The site on this Rieske 2Fe-2S domain-containing protein posed a problem of mixed chemistry. Its strands and loops set acidic side chains and arginines among small nonpolar patches and exposed backbone, so a binder had to cover hydrophobic surface while accommodating charges of both signs.

Target sequence: MIPVADLGEVPPGRKLGRRVAGTRILLVNAGSGIHAYEDRCRHRDVPLCDGKLEQGVLTCPAHEWRYDADTGCAIERPGVRLRRFPVRIEAARILVDIGGSR

Starting nanobody (VHH): QVQLQESGGGLVQAGGSLRLSCAASGRTISNFIMAWFRQTPGKEREFVAAIKMSNGRTLYADSVKGRLTISRGNAKNTVSLQMNVLKPDDTAVYYCAAEDPSADEPNYYWGQGTQVTVSS

Predicted starting complex, target first:
Amino acid sequence: MIPVADLGEVPPGRKLGRRVAGTRILLVNAGSGIHAYEDRCRHRDVPLCDGKLEQGVLTCPAHEWRYDADTGCAIERPGVRLRRFPVRIEAARILVDIGGSR
Amino acid sequence: QVQLQESGGGLVQAGGSLRLSCAASGRTISNFIMAWFRQTPGKEREFVAAIKMSNGRTLYADSVKGRLTISRGNAKNTVSLQMNVLKPDDTAVYYCAAEDPSADEPNYYWGQGTQVTVSS
Repeated sequence: MIPVADLGEVPPGRKLGRRVAGTRILLVNAGSGIHAYEDRCRHRDVPLCDGKLEQGVLTCPAHEWRYDADTGCAIERPGVRLRRFPVRIEAARILVDIGGSR
Repeated sequence: QVQLQESGGGLVQAGGSLRLSCAASGRTISNFIMAWFRQTPGKEREFVAAIKMSNGRTLYADSVKGRLTISRGNAKNTVSLQMNVLKPDDTAVYYCAAEDPSADEPNYYWGQGTQVTVSS
């Protein structure tokens, strides 16, 4: 588990992109908790941190593919998902397991 | 394993309405993302609408906003698509699709489709 951000940096309705150990990580808070994904749209590898997060929907800035923020599922492409990483909150820090999703 | 069956298609005049239904069997769909797609001959399936069954959040293609409404169906394990102010361009085979976001491996299911024909 690697520290990625403080909990206060990702309040409800916000997202945050970070590069950690060579991996681009997207933290998302859609109001139900913190989720961690690879910061890479499954269509063209565009960073999702540059897109939009509205009402629990992540929108890629390039071709507007839309993802469910709580699950990483591509809503318009059943069976397509963002790579997800395990998350733990400890002492107001967001920890991510970059190796555990494999 | 999930089986999906669409119903409610048919022939309708432009400006009319239809209500499509999709019934799931084999598993409960209460945590699924359910969607409608449509396809005309010679084209790829086009996204129409989706609903997150756990909380009712919906998403629509721009071409159908304000005219089509996806909702959880009256019967358990169903979703519906209310189609209003239908246009000839809405003519297509409509497919129900389902995804279990909790499954370890991405997995999705398709129905057989129901024809909607809108005459001018």

All structures were predicted, and each verdict on binding was computed from their interfaces rather than measured. Numbering is sequential along each chain, not by an antibody scheme. Each candidate was made from, and compared with, the best nanobody so far, called the reference.

## Candidate 1: N107D

N107D in CDR3 made the nanobody more likely to bind, by the model, and this candidate became the reference. Both side chains only grazed target R81. The added negative charge may have suited that arginine, but no new contact accounted for the gain.

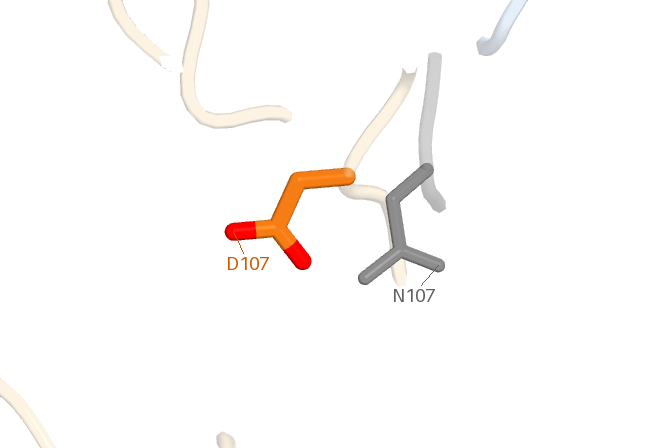
N107D, with the old side chain gray and the new one orange; target residues, blue in close-ups, were too distant to draw here. The close-ups each come from a single predicted structure, whose polar contacts are dashed; the text follows the consensus of the predictions, so the two can differ.

## Candidate 2: N55V

With N55V in CDR2, the predicted likelihood of binding was about the same, and the reference stood. Neither the polar asparagine nor the nonpolar valine made lasting contact with the target.

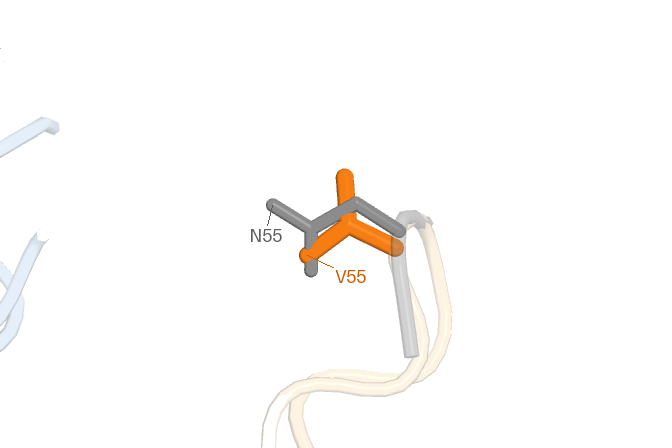
N55V, with no target residue near enough to draw.

## Candidate 3: N55V, E99M, P101E, A103S

Combining N55V with E99M, P101E and A103S in CDR3 gave a design the model rated more likely to bind, and all four were carried forward. Binder E99 had formed a salt bridge with target R81, hydrogen-bonded to the G79 backbone and rested against C73 and P78. Methionine kept only the C73 contact. Binder E101 still touched target T71 but brought its charge close to the acidic D68 and D70. Binder S103 lost alanine's backbone hydrogen bond to target R81.

Meanwhile, binder P106 shifted from target G79 onto T71 and C73, and binder D107 gained a hydrogen bond to the target G79 backbone. This resettling of CDR3 may have outweighed the losses, though no single substitution could be credited.

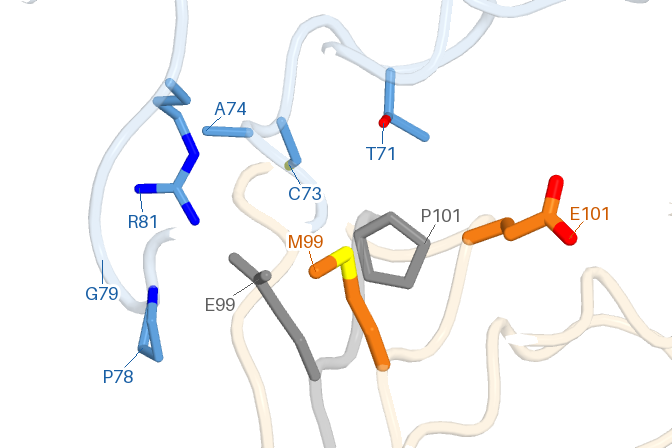
E99M and P101E beside target T71, C73, A74, P78, G79 and R81.

## Candidate 4: Y108V

The model judged Y108V, in CDR3, less likely to bind, and it was dropped. Tyrosine had lain against target P78 while hydrogen-bonding to the I75 backbone. Valine kept the proline contact but had neither the reach nor the hydroxyl for that bond, a plausible source of the loss.

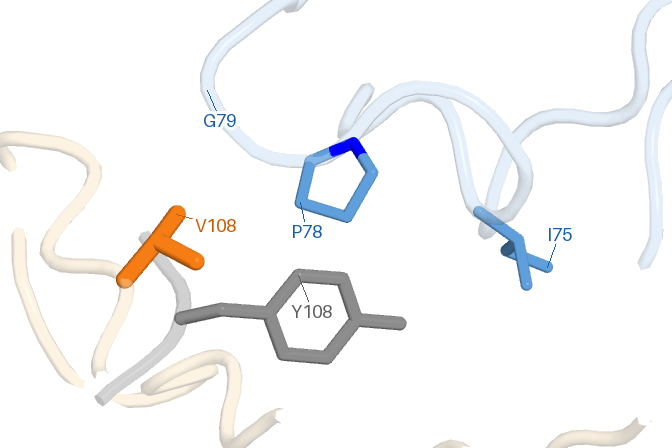
Y108V with target I75, P78 and G79.

## Candidate 5: D104P

D104P left modelled binding about as likely as before and was not adopted. This CDR3 position had no persistent target contact in either form, which may explain why it tolerated losing a charge and gaining a rigid ring.

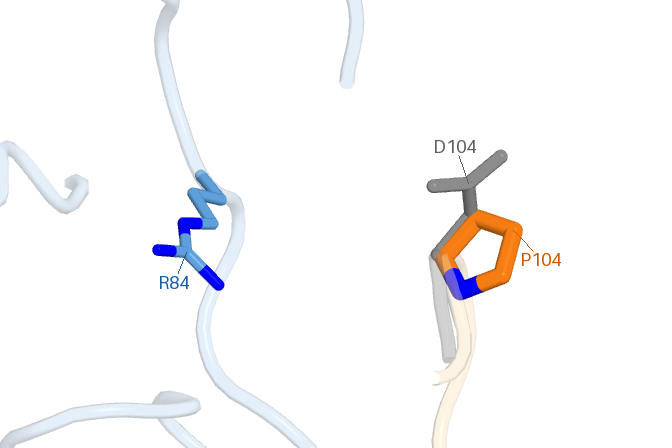
D104P near target R84.

## Candidate 6: R57M, M99D, E101M, Y108F

Together, R57M, M99D, E101M and Y108F made binding far less likely in the model, and the reference was retained. No reliable complex emerged, so the new contacts could not be read. The set removed binder R57's salt bridge to target D68, put a charge where methionine had met target C73, and deleted the tyrosine hydroxyl. These effects could not be separated.

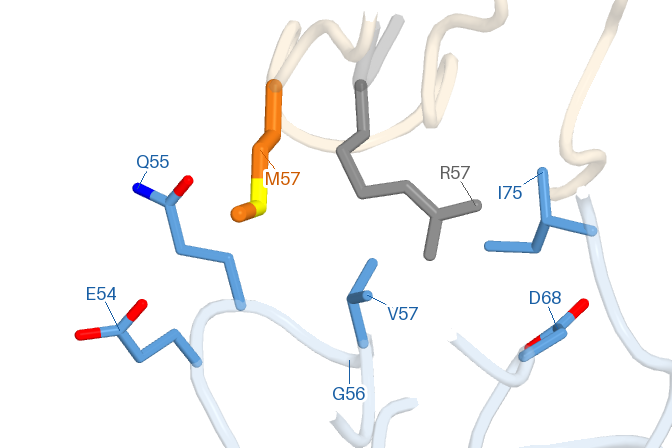
R57M among target E54, Q55, G56, V57, D68 and I75.

## Candidate 7: L59F, M99Y, D107S, Y108K

The candidate carrying L59F, M99Y, D107S and Y108K was predicted to be far less likely to bind and was discarded. The model could not place it with confidence. Two packing residues had become bulky aromatics, and two side chains that bonded to the target backbone at G79 and I75 had been replaced. Any of these might have contributed.

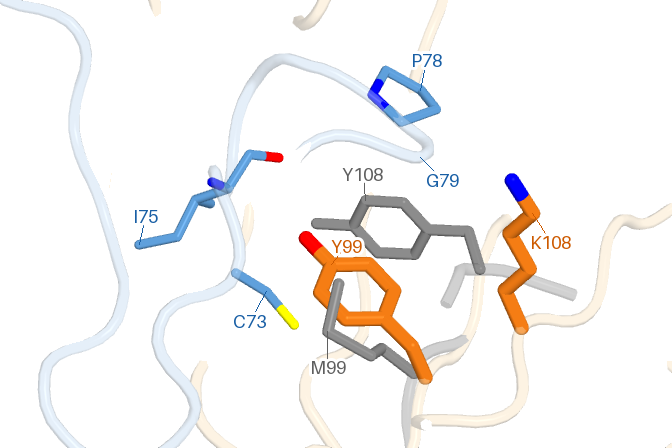
M99Y and Y108K laid onto the earlier design's pose, with target C73, I75, P78 and G79.

## Candidate 8: L59I, D104S, P106R, Y108R

L59I, D104S, P106R and Y108R sharply lowered the modelled likelihood of binding, and none was kept. Isoleucine preserved leucine's contacts with target R66 and I75 and added V57. Binder R108 still met target P78 and bonded to the backbone of A74 and I75. Binder R106, however, lost proline's hold on target T71, C73 and R81, only brushing the last. That loss, or extra positive charge near target R81, may have mattered.

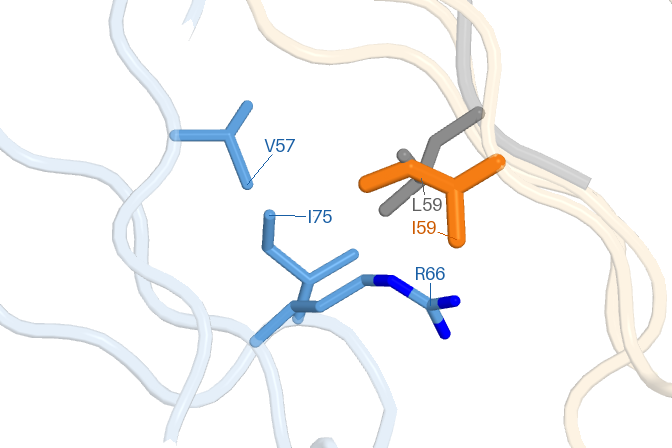
L59I with target V57, R66 and I75.

## Candidate 9: L59I, E101H, D107N, Y108P

Binding was less likely, by the model, with L59I, E101H, D107N and Y108P, so the reference stayed. Histidine relieved the like-charge pairing with target D68 and D70, and isoleucine again reached target V57. But the hydrogen bonds to target G79 and I75 disappeared, and binder P106 left target T71 and C73. Those losses apparently outweighed any relief.

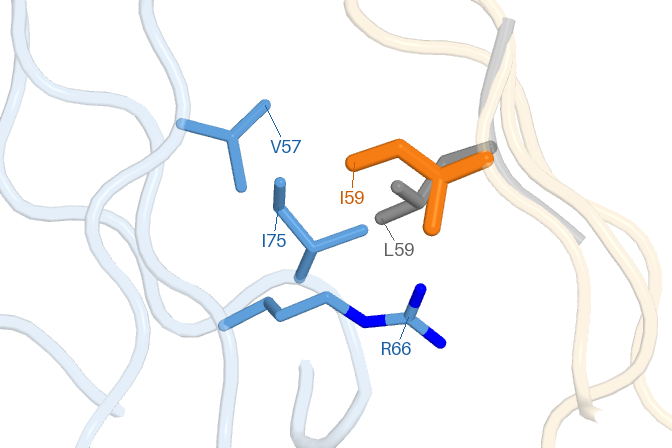
L59I beside target V57, R66 and I75.

## Candidate 10: R57M

On its own, R57M in CDR2 was more likely to bind according to the model, and it became the reference. Arginine had formed a salt bridge with target D68, bonded to the G56 backbone and touched V57. Methionine instead settled against target Q55.

Binder K52, L59 and E101 gained packing with target G56, V57 and D68, respectively, while binder F47 lost target I75 and binder D107 lost its bond to target G79. A closer fit around CDR2 may have repaid the missing salt bridge. Evidently R57M alone did not explain candidate 6.

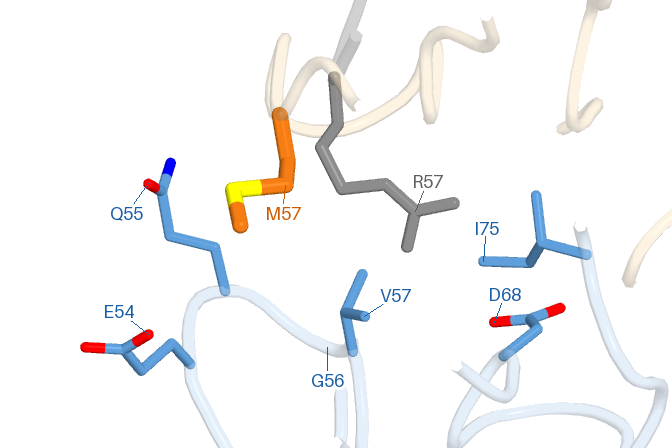
R57M with target E54, Q55, G56, V57, D68 and I75.

## Candidate 11: K52R

K52R in CDR2 left the design far less likely to bind, by the model, and was rejected. Arginine retained lysine's salt bridges to target D68 and D70 and added a hydrogen bond to the target Q55 backbone. Only binder E101's contact with target T71 was lost, so the contacts did not explain so large a drop.

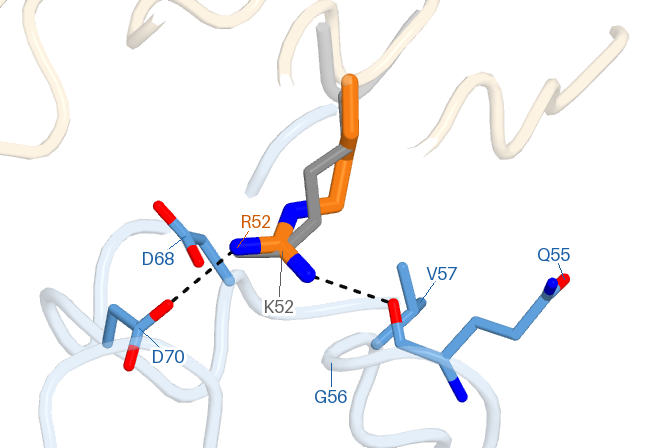
K52R with target Q55, G56, V57, D68 and D70.

## Candidate 12: K52Q

Predicted binding became far less likely with K52Q, which was set aside. No dependable pose was found. Neutral glutamine could not replace the salt bridges to target D68 and D70. Taken with K52R, this suggested that both lysine's charge and its shape mattered.

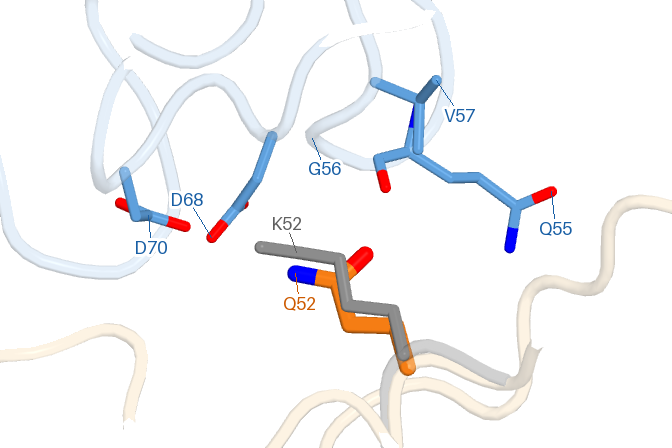
K52Q laid onto the earlier design's pose, with target Q55, G56, V57, D68 and D70.

## Candidate 13: M57R, E101M, S103A, Y108P

The model rated the combination of M57R, E101M, S103A and Y108P far less likely to bind, leaving the reference unchanged. Arginine recovered its salt bridge to target D68, and binder M101 covered target T71 and C73 without charge repulsion. Yet the set reversed a favorable substitution and removed the hydrogen bond to target I75, both plausible costs.

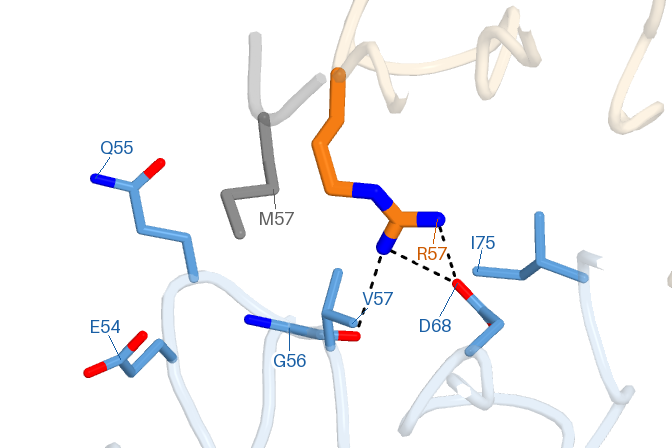
M57R among target E54, Q55, G56, V57, D68 and I75.

## Candidate 14: Y108M

Y108M greatly reduced the predicted likelihood of binding and was not retained. Like valine, methionine touched target P78 but could not reproduce the bond to the I75 backbone. Nonpolar contact alone seemed insufficient here.

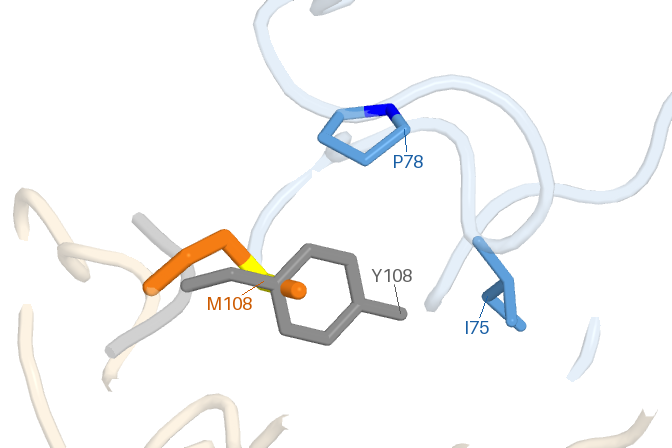
Y108M with target I75 and P78.

## Candidate 15: L59F

With L59F in CDR2, the nanobody was less likely to bind in the model, and leucine stayed. Phenylalanine met the same target residues, V57, R66 and I75. However, binder K52 lost its salt bridge to target D70, binder Y60 its backbone bond to target R66, and binder E101 its contact with target T71. The larger ring may have pushed the interface out of register.

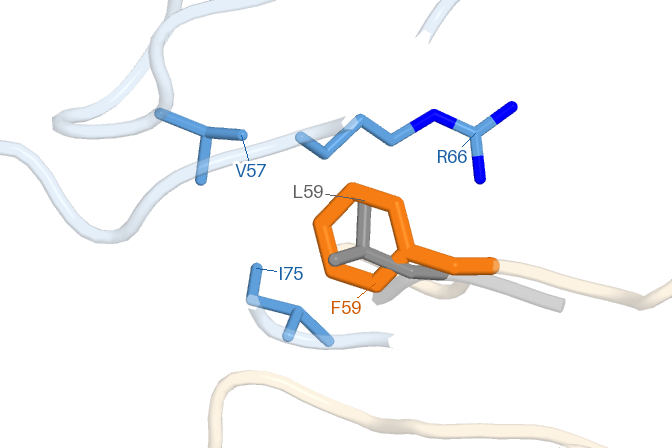
L59F against target V57, R66 and I75.

## Candidate 16: M99T

M99T made modelled binding less likely and was dropped. Threonine lost methionine's contact with target C73, probably for lack of reach. Farther away, binder L59 lost target V57 and binder Y60 lost its bond to target R66.

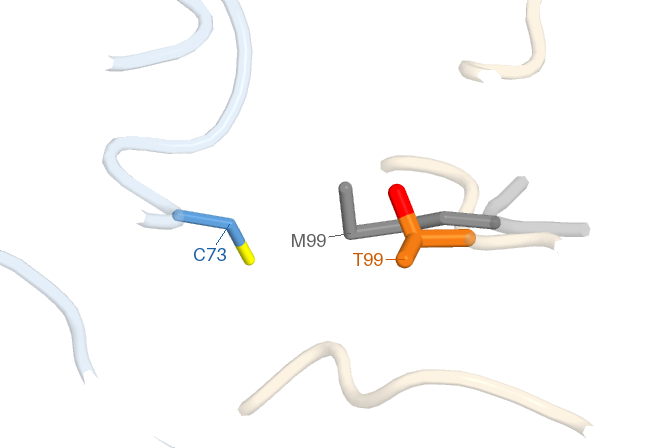
M99T near target C73.

## Candidate 17: M99F

By the model, M99F was less likely to bind, so methionine remained. Phenylalanine kept the target C73 contact and reached T71, while binder E101 lost its own contact with that threonine. The ring may have displaced its neighbor.

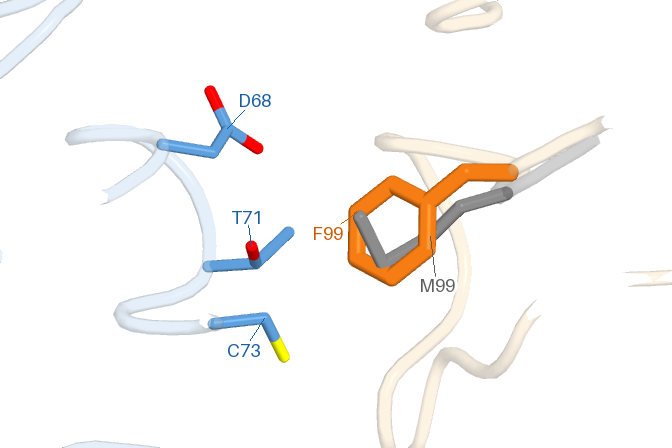
M99F with target D68, T71 and C73.

## The resulting design

Candidate 10 was the best overall, predicted to be far more likely to bind than the starting nanobody, with a confidently modelled interface. It carried N55V, R57M, E99M, P101E, A103S and N107D.

Final sequence: QVQLQESGGGLVQAGGSLRLSCAASGRTISNFIMAWFRQTPGKEREFVAAIKMSVGMTLYADSVKGRLTISRGNAKNTVSLQMNVLKPDDTAVYYCAAMDESSDEPDYYWGQGTQVTVSS

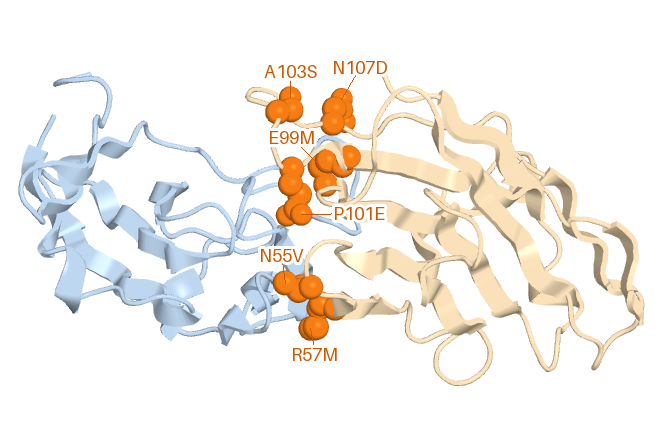
The final complex, with the target pale blue, the binder pale orange and side chains that differ from the start as orange spheres.

The predictions favored two anchors on the binder: lysine at 52, bridging target D68 and D70, and tyrosine at 108, lying on target P78 while bonding to the I75 backbone. Around them they preferred medium-sized nonpolar side chains, with binder M57 on target Q55, binder L59 across target V57, R66 and I75, and binder M99 on target C73. Binder P106 covered target T71 and C73, and the framework aromatics F37, F47 and W110 lined target E76 and P78, although none of these four was tested alone.

The model disfavored replacing either anchor, even with arginine at 52, as well as phenylalanine at 59 or 99 and a short side chain at 99. Binder positions 55 and 104 tolerated the single substitutions tried. Charge pairing alone was a poor guide: the favored design gave up two starting salt bridges and accepted a glutamate beside the target's aspartates.